A binder for this addiction module protein from Chloroflexota faces a mixed chemical problem. The site lies on helices and their adjoining loops, where tryptophans and aliphatic side chains sit beside acidic residues, a histidine and an arginine. Covering the nonpolar surface releases water, but a polar group buried along with it needs a new partner.

The target sequence is: MDQWLEKFWGEVLSRDPQRILAAMDSLEDDQEREAIIAHLRRMATEEGWAEPQRISAESALTALGIDS

The starting binder, a nanobody, is: EVQLVESGGGLVQAGESLRLSCAASGSIRRILETGWYRQPPGKQREGVAAIMAGDITFYAESVKGRFAISKANAKNTVYLQMNSLRPEDTAVYYCKVETLRGDYWGQGTQVTVSS

The two are predicted to dock like this:
Amino acid sequence: MDQWLEKFWGEVLSRDPQRILAAMDSLEDDQEREAIIAHLRRMATEEGWAEPQRISAESALTALGIDS
Amino acid sequence: EVQLVESGGGLVQAGESLRLSCAASGSIRRILETGWYRQPPGKQREGVAAIMAGDITFYAESVKGRFAISKANAKNTVYLQMNSLRPEDTAVYYCKVETLRGDYWGQGTQVTVSS
């Protein structure tokens, strides 16, 4: 049912810049992009996320030209 | 409008367990993350546990190994199993659903752990 969401996160957390950028381009507007970016920043910075997830979130932020 | 309803809170003794549930009153699309926050007496609200796609989870350090978050996608419900409860876990627990277009919060359920 939420197969789109699973595929979407798989691409964003793939550590592949081209897949990350394509997934972000599939979002409808800036509000949706901002929501994903905010979530990625939390994953990259908050204690409680596992290290592989933090690294994948950092990779996504870097691909987007965003650094916190 | 969709509402989140928490249940399962209550008064328990230290060392006991509780299971919180969070159910949505309707359909919520494009959920990024579902999680639990708590506000201890006189303190700021803090994140406790969260789950997102691919069973990626977050746990606050103070609850790791004692709490477990899980979801039942067919029931649109998220659970927080709280084991080995301590008086420090006393708080109002809130369910939060984060979506691409905004967040939903529950009204909160009180958990009180007496020594």

Residues are numbered sequentially along each chain, without an antibody numbering scheme. All structures and changes in binding described here are computed, and none has been checked by experiment.

In the starting model, the nanobody's CDR1 places Leu32 against target Trp9, Ala35 and Ile36, and pairs Glu33 with target Arg42. CDR2 reaches from target Trp9 to the loop carrying Gly48 and Trp49. CDR3 sets Leu100 against target Trp4 and Ile36, and Arg101 among acidic residues. Each mutant is compared with the working design, the best so far, which is initially this starting sequence. Substitutions are always in the binder.

Leu32Ile/Phe58Leu is expected to weaken binding greatly. Ile32 keeps target Trp9 and Ile36 and trades Ala35 for Leu5 and His39. In CDR2, Leu58 still meets target Trp49 but no longer covers Gly48. Binder Met52 and Ile56 also leave Trp49, and binder Tyr59 loses its backbone hydrogen bond to Gly48. These losses suggest that CDR2 sits less well on the target loop, although the two substitutions cannot be judged separately.

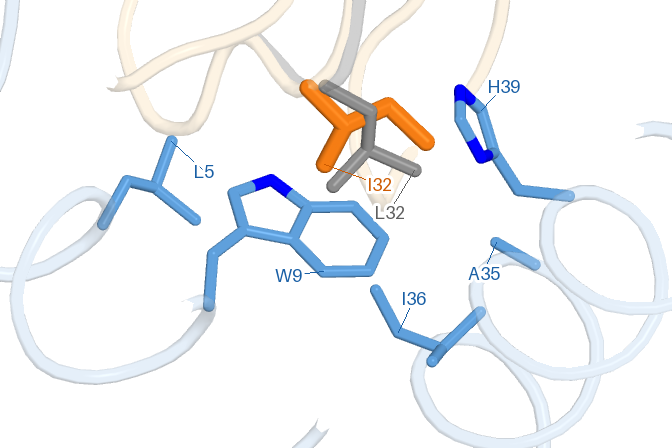
Leu32Ile is shown with target Leu5, Trp9, Ala35, Ile36 and His39, with the old side chain gray, the new one orange and target residues blue. Dashes in these pictures mark polar contacts in a single prediction; only those that persist from model to model count as bonds in the text.

Ala53Pro/Phe58Trp probably weakens binding. Pro53, in CDR2, adds target Leu5 to the contacts alanine made with Glu6 and Trp9. Trp58 stays on target Gly48 and Trp49 and hydrogen-bonds to the Glu47 backbone, but binder Tyr59 loses its bond to Gly48. The larger ring may gain its bond at the expense of the fit between backbones, and proline may add strain of its own.

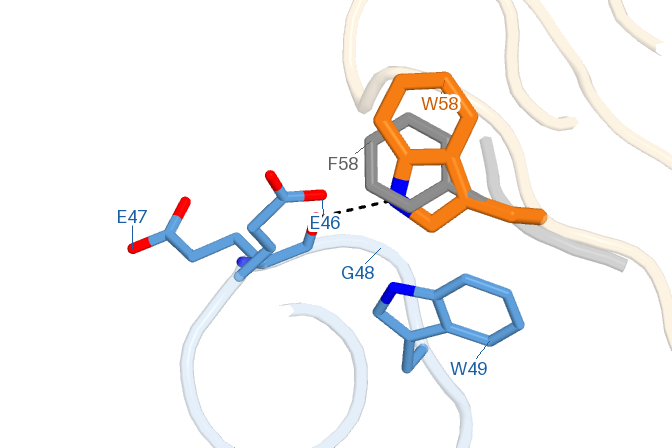
Phe58Trp is shown with target Glu46, Glu47, Gly48 and Trp49.

With Arg30His/Leu32Ile, predicted affinity increases. Position 30 in CDR1 gives up salt bridges to target Glu28 and Glu32, stays against Trp4 and gains a backbone hydrogen bond to Asp2. Ile32 retains leucine's contacts and adds target His39, whose hydrogen bond passes from binder Glu33 to Glu98. Exposed salt bridges are often worth little, so closer packing could outweigh them. Leu32Ile has now appeared in both a loss and a gain, so it does not decide the outcome alone. This mutant becomes the working design.

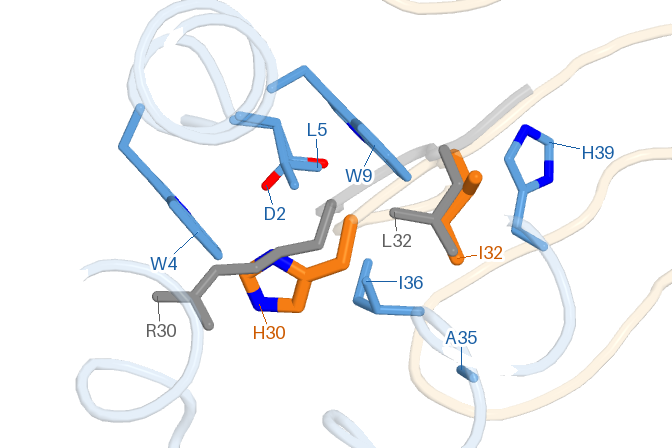
Leu32Ile and Arg30His are shown with target Asp2, Trp4, Leu5, Trp9, Ala35, Ile36 and His39.

The complex bearing His30Arg/Thr57Pro is likely looser than that of the working design. The restored arginine recovers a salt bridge to target Glu32 but loses the bond to Asp2, and binder Ala53 slips off target Trp9. Pro57, like threonine, only grazes target Gly48 and Trp49. The result is consistent with a preference for histidine at 30, but proline also removes a backbone NH from CDR2 and could be responsible.

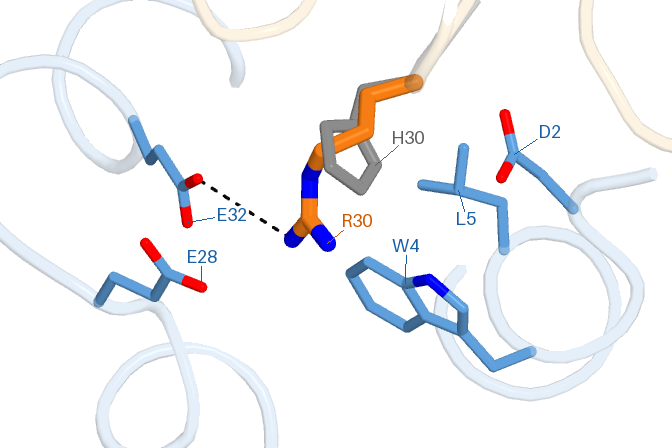
His30Arg is shown with target Asp2, Trp4, Leu5, Glu28 and Glu32.

Glu33Leu/Leu100Tyr is expected to weaken binding severely. The mutant cannot be placed reliably on the target, so only the old contacts offer clues. Glu33 lay against target His39 and neutralized Arg42, which leucine cannot do. Leu100 fitted among target Trp4, Glu32 and Ile36, where a long phenolic side chain may not be accommodated.

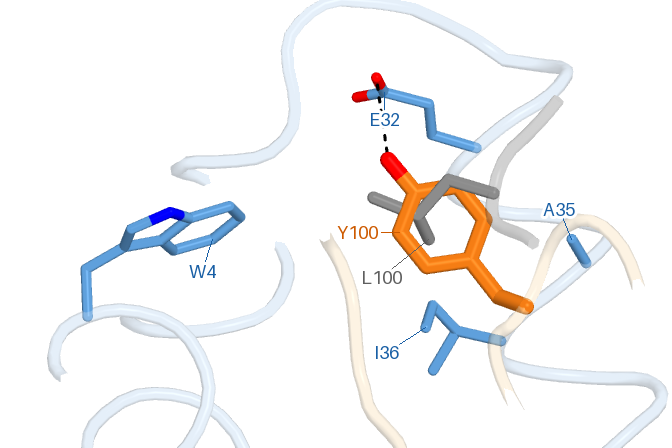
Leu100Tyr is shown with target Trp4, Glu32, Ala35 and Ile36.

A loss of affinity is the forecast for Thr57Ile/Phe58Trp. Ile57 merely brushes target Gln53, and Trp58 covers Gly48 and Trp49 as phenylalanine did, this time without bonding to Glu47. Binder Ala53 leaves target Glu6 and Trp9, and binder Ile56 leaves Trp49. The added bulk seems to shift CDR2 without supplying useful contact.

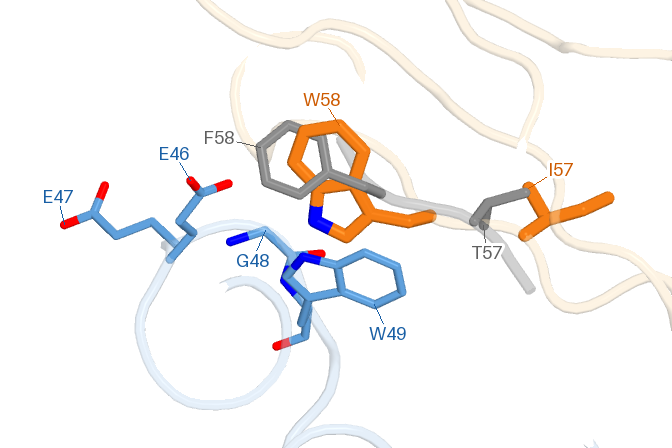
Phe58Trp and Thr57Ile are shown with target Glu46, Glu47, Gly48 and Trp49.

With Ile56Asn/Leu100His, affinity will probably fall sharply. No dependable model of the complex emerges. Ile56 had rested against target Trp49 and Gln53, and Leu100 against Trp4, Glu32 and Ile36. Both substitutions put polar groups where hydrocarbon met the target, plausibly incurring a cost for removing water with little in return.

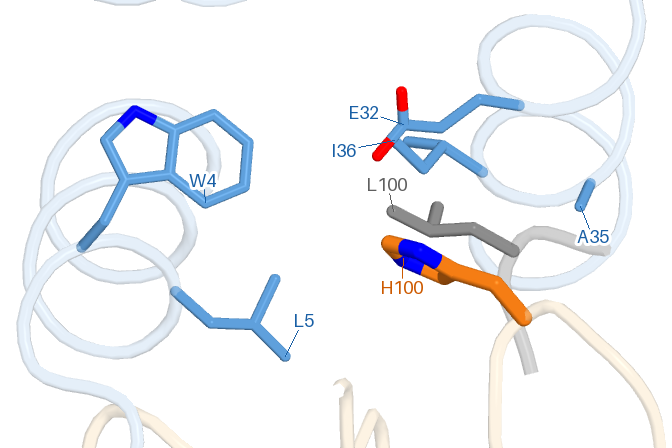
Leu100His is shown with target Trp4, Leu5, Glu32, Ala35 and Ile36.

The complex formed with Met52Phe/Ile56Thr is likely much looser. Met52, in CDR2, spanned target Trp9, His39, Met43 and Trp49, whereas Phe52 reaches only Trp9 and His39. Thr56 loses Trp49 and scarcely reaches Gln53, and the bond from binder Tyr59 to target Gly48 disappears. A flexible methionine can presumably follow this uneven surface better than a rigid ring, and threonine offers less nonpolar area than isoleucine.

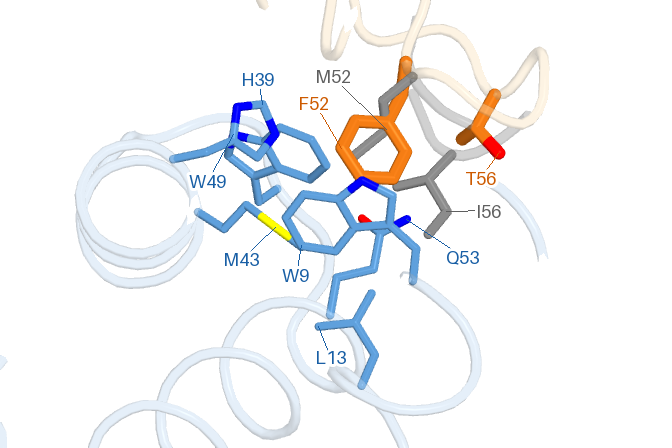
Met52Phe and Ile56Thr are shown with target Trp9, Leu13, His39, Met43, Trp49 and Gln53.

Thr57Leu/Arg101Tyr is expected to reduce binding greatly. The binding geometry becomes uncertain. Thr57 had little direct contact, but Arg101 formed salt bridges with target Glu28, Asp29 and Glu32 and a hydrogen bond with Gln31. Tyrosine has no positive charge to offer this acidic cluster, which may account for some of the loss.

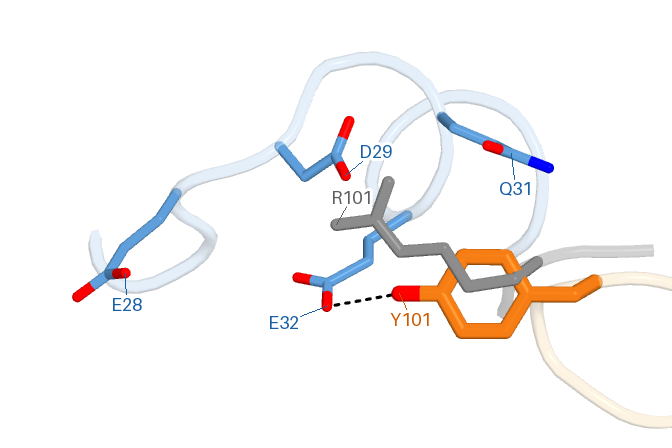
Arg101Tyr is shown with target Glu28, Asp29, Gln31 and Glu32.

Thr57Ala/Phe58Met probably weakens binding a great deal. Ala57 makes no lasting contact, and Met58 keeps target Trp49 but uncovers Gly48, as leucine did. Binder Ile32, Ala53 and Ile56 also lose contact with target Ala35, Trp9 and Trp49, respectively. Glycine leaves its backbone exposed, and a flat aromatic ring may lie against it better than a nonaromatic chain.

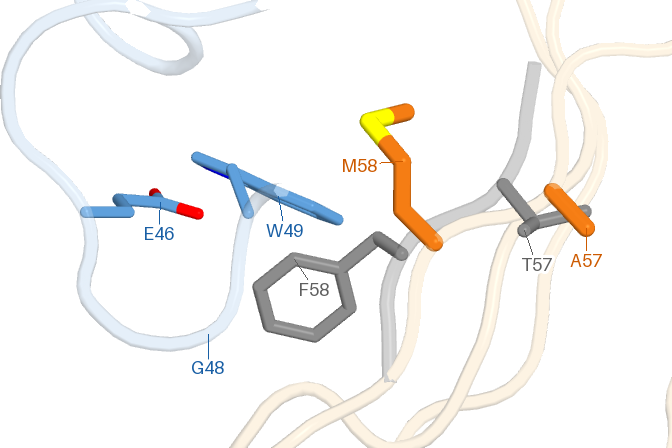
Phe58Met and Thr57Ala are shown with target Glu46, Gly48 and Trp49.

With Thr57Tyr/Arg101Gly, predicted affinity drops steeply. Tyr57 only skims target Gly48, Trp49 and Ala50, despite its size. Gly101 keeps none of arginine's interactions with the acidic cluster, and binder Ile32 draws away from target Ala35 and Ile36. Glancing contact at one edge apparently cannot replace charge pairing at the other.

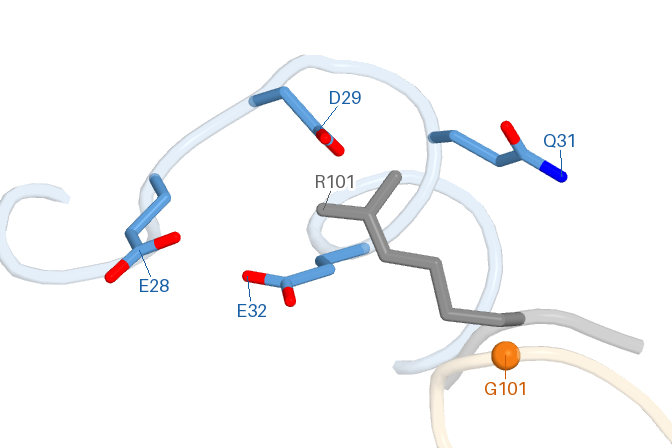
Arg101Gly is shown with target Glu28, Asp29, Gln31 and Glu32.

The complex bearing Ile31Ala/Arg101Ser is likely far looser than that of the working design. Its arrangement cannot be predicted with confidence. Serine is too short, and lacks the charge, to reproduce arginine's salt bridges. Ile31, in CDR1, was only lightly in touch with target Asp2 and Leu5, so any cost of alanine there may lie in the shape of the binder's loop.

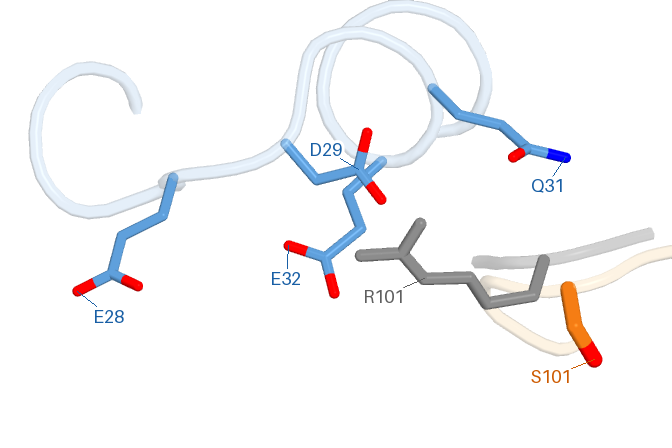
Arg101Ser is shown with target Glu28, Asp29, Gln31 and Glu32.

Ile31Val/Ala53Ile is expected to improve binding. Val31 keeps the same light contact with target Asp2 and Leu5. Ile53 extends beyond Glu6 and Trp9 to target Leu5, although binder Ile32 loses Ala35 and Ile36. A larger branched side chain plausibly covers this nonpolar face of the helix more fully. Proline also reached Leu5 in a mutant predicted to be weaker, so that contact alone is no guarantee. Both substitutions enter the working design.

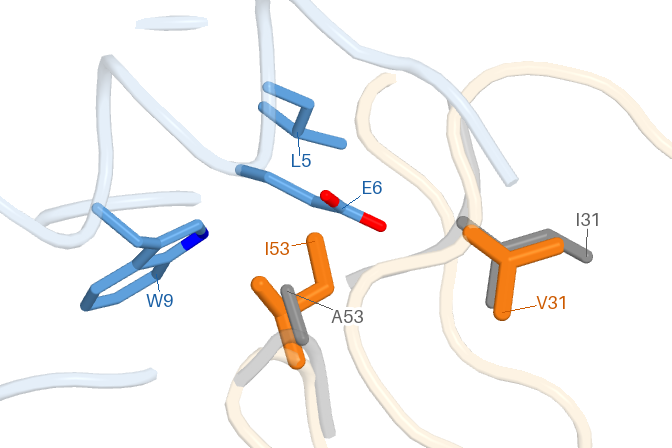
Ala53Ile and Ile31Val are shown with target Leu5, Glu6 and Trp9.

A large loss of affinity is the likely result of Leu100Trp/Arg101Tyr. The calculation yields no trustworthy complex. In the working design, Leu100 nestles among target Trp4, Leu5, Glu32 and Ile36, while Arg101 pairs with Asp29 and Glu32. Adjacent large rings may crowd this region while leaving its acids without a counterion.

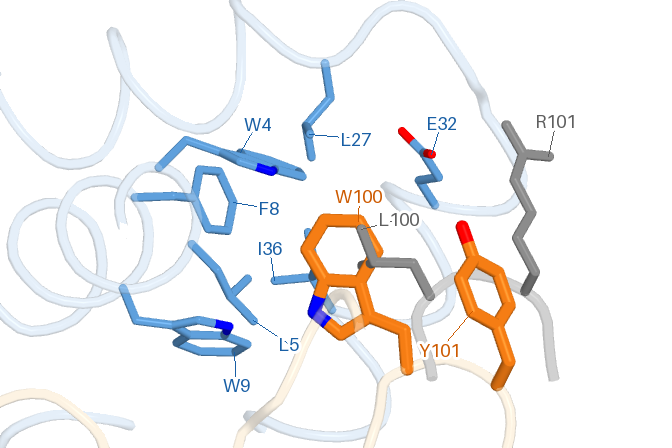
Leu100Trp and Arg101Tyr are shown with target Trp4, Leu5, Phe8, Trp9, Leu27, Glu32 and Ile36.

With Phe58Trp/Arg101Ser, affinity will probably decrease. Trp58 again bonds to the backbone of target Glu47, while contact with Glu46 and the bond from binder Tyr59 to Gly48 are lost. Ser101 makes no persistent contact. The predicted penalty is smaller than for Ile31Ala/Arg101Ser, which suggests that losing the arginine need not be ruinous and that Ile31Ala may have contributed earlier.

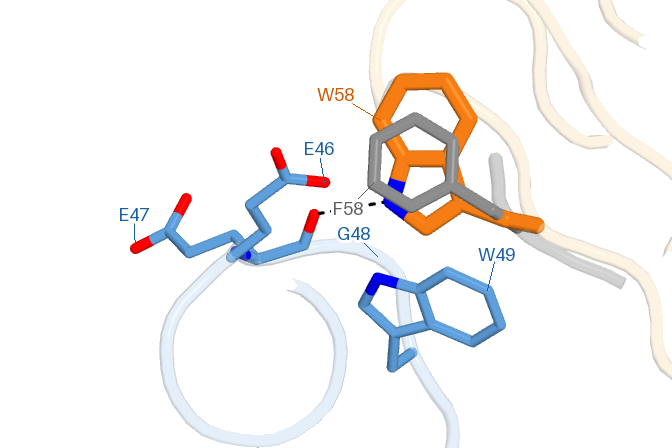
Phe58Trp is shown with target Glu46, Glu47, Gly48 and Trp49.

The complex formed with Glu33Tyr/Phe58Tyr is likely much looser. Tyr33 still lies against target His39, but offers Arg42 a neutral hydrogen bond in place of a salt bridge. Tyr58 keeps target Gly48 and Trp49 and loses Glu46. These modest changes do not fully explain so large an effect. One possibility is that losing the negative charge leaves target Arg42 more exposed to repulsion from nearby binder Lys96.

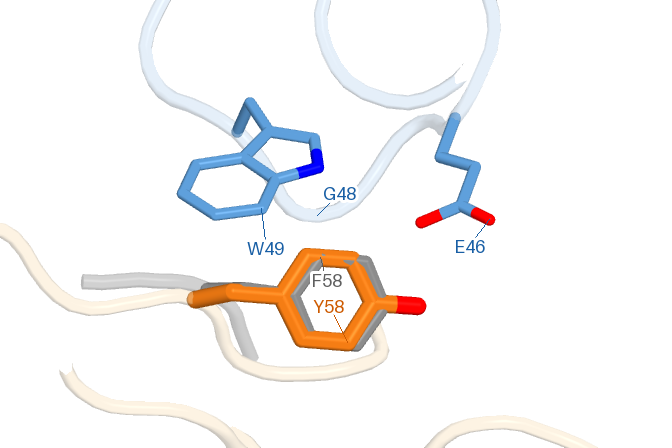
Phe58Tyr is shown with target Glu46, Gly48 and Trp49.

Gly54Arg/Thr99Ser is expected to strengthen binding. Gly54, in CDR2, had no stable contact, whereas Arg54 lies against target Trp9 and Gly10. It forms no salt bridge, so any benefit probably comes from its long side chain covering the helix. In CDR3, Ser99 gives up threonine's faint contact with target Ala35, and elsewhere binder His30 loses its backbone bond to Asp2. The new packing is the most evident explanation, though it is not tested alone. The pair is carried into the working design.

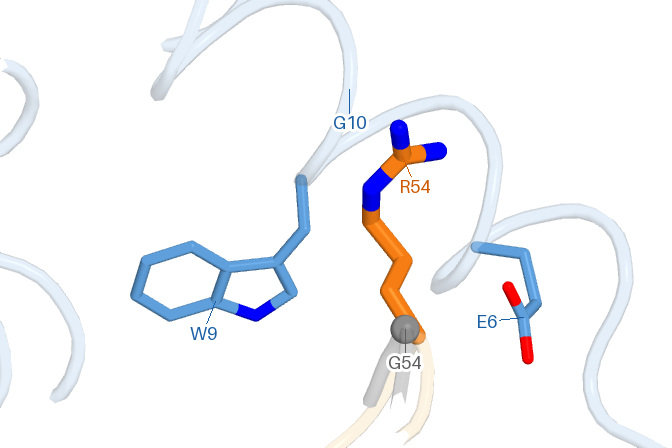
Gly54Arg is shown with target Glu6, Trp9 and Gly10.

His30Tyr/Leu100His probably weakens binding severely. No reliable bound arrangement is found. His30 had hydrogen-bonded to target Asp2 while resting against Trp4, a geometry that the longer tyrosine may not match. Histidine at 100 again puts a polar ring on the surface formed by target Trp4, Glu32 and Ile36. Every mutant that replaces Leu100 has lost a well-defined complex, which points to that position even though each carries a second substitution.

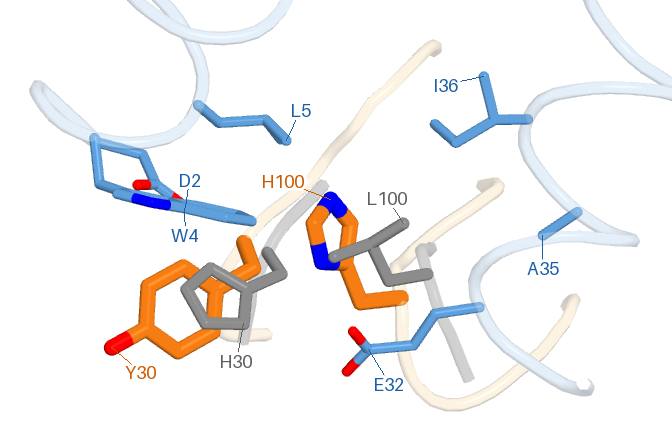
Leu100His and His30Tyr, laid onto the earlier design's pose, are shown with target Asp2, Trp4, Leu5, Glu32, Ala35 and Ile36.

The best design overall therefore carries Arg30His/Ile31Val/Leu32Ile/Ala53Ile/Gly54Arg/Thr99Ser. It is predicted to bind far better than the starting nanobody, and its interface is modelled with confidence.

Its sequence is: EVQLVESGGGLVQAGESLRLSCAASGSIRHVIETGWYRQPPGKQREGVAAIMIRDITFYAESVKGRFAISKANAKNTVYLQMNSLRPEDTAVYYCKVESLRGDYWGQGTQVTVSS

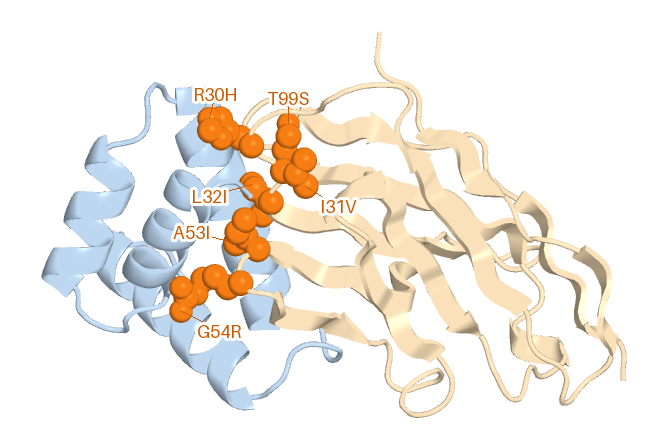
The whole final complex is shown with the target pale blue, the binder pale orange and the side chains that differ from the start as orange spheres.

The predictions favor a binder that covers the target's tryptophans with closely fitted side chains and answers the charges beside them. At target Trp9 and its helix, they favor branched aliphatic residues at binder positions 32 and 53, a flexible methionine at 52 and a long side chain such as arginine at 54. At target Trp4, they favor a compact leucine at 100 and histidine at 30, which also bonds to Asp2. The target's Gly48 and Trp49 loop is best served by Ile56, the plain aromatic ring of Phe58 and a backbone hydrogen bond from Tyr59. Binder Glu33 and Glu98 supply negative charge for target Arg42, and Arg101 supplies positive charge for Asp29 and Glu32.

The models argue against rings at binder position 100, polar residues at 56, neutral residues at 33 or 101, and replacing Phe58 with either a nonaromatic chain or a larger ring. No mutant that changes the peripheral Thr57 is predicted to improve binding. Because all substitutions come in pairs, these preferences are firmest where several mutants agree.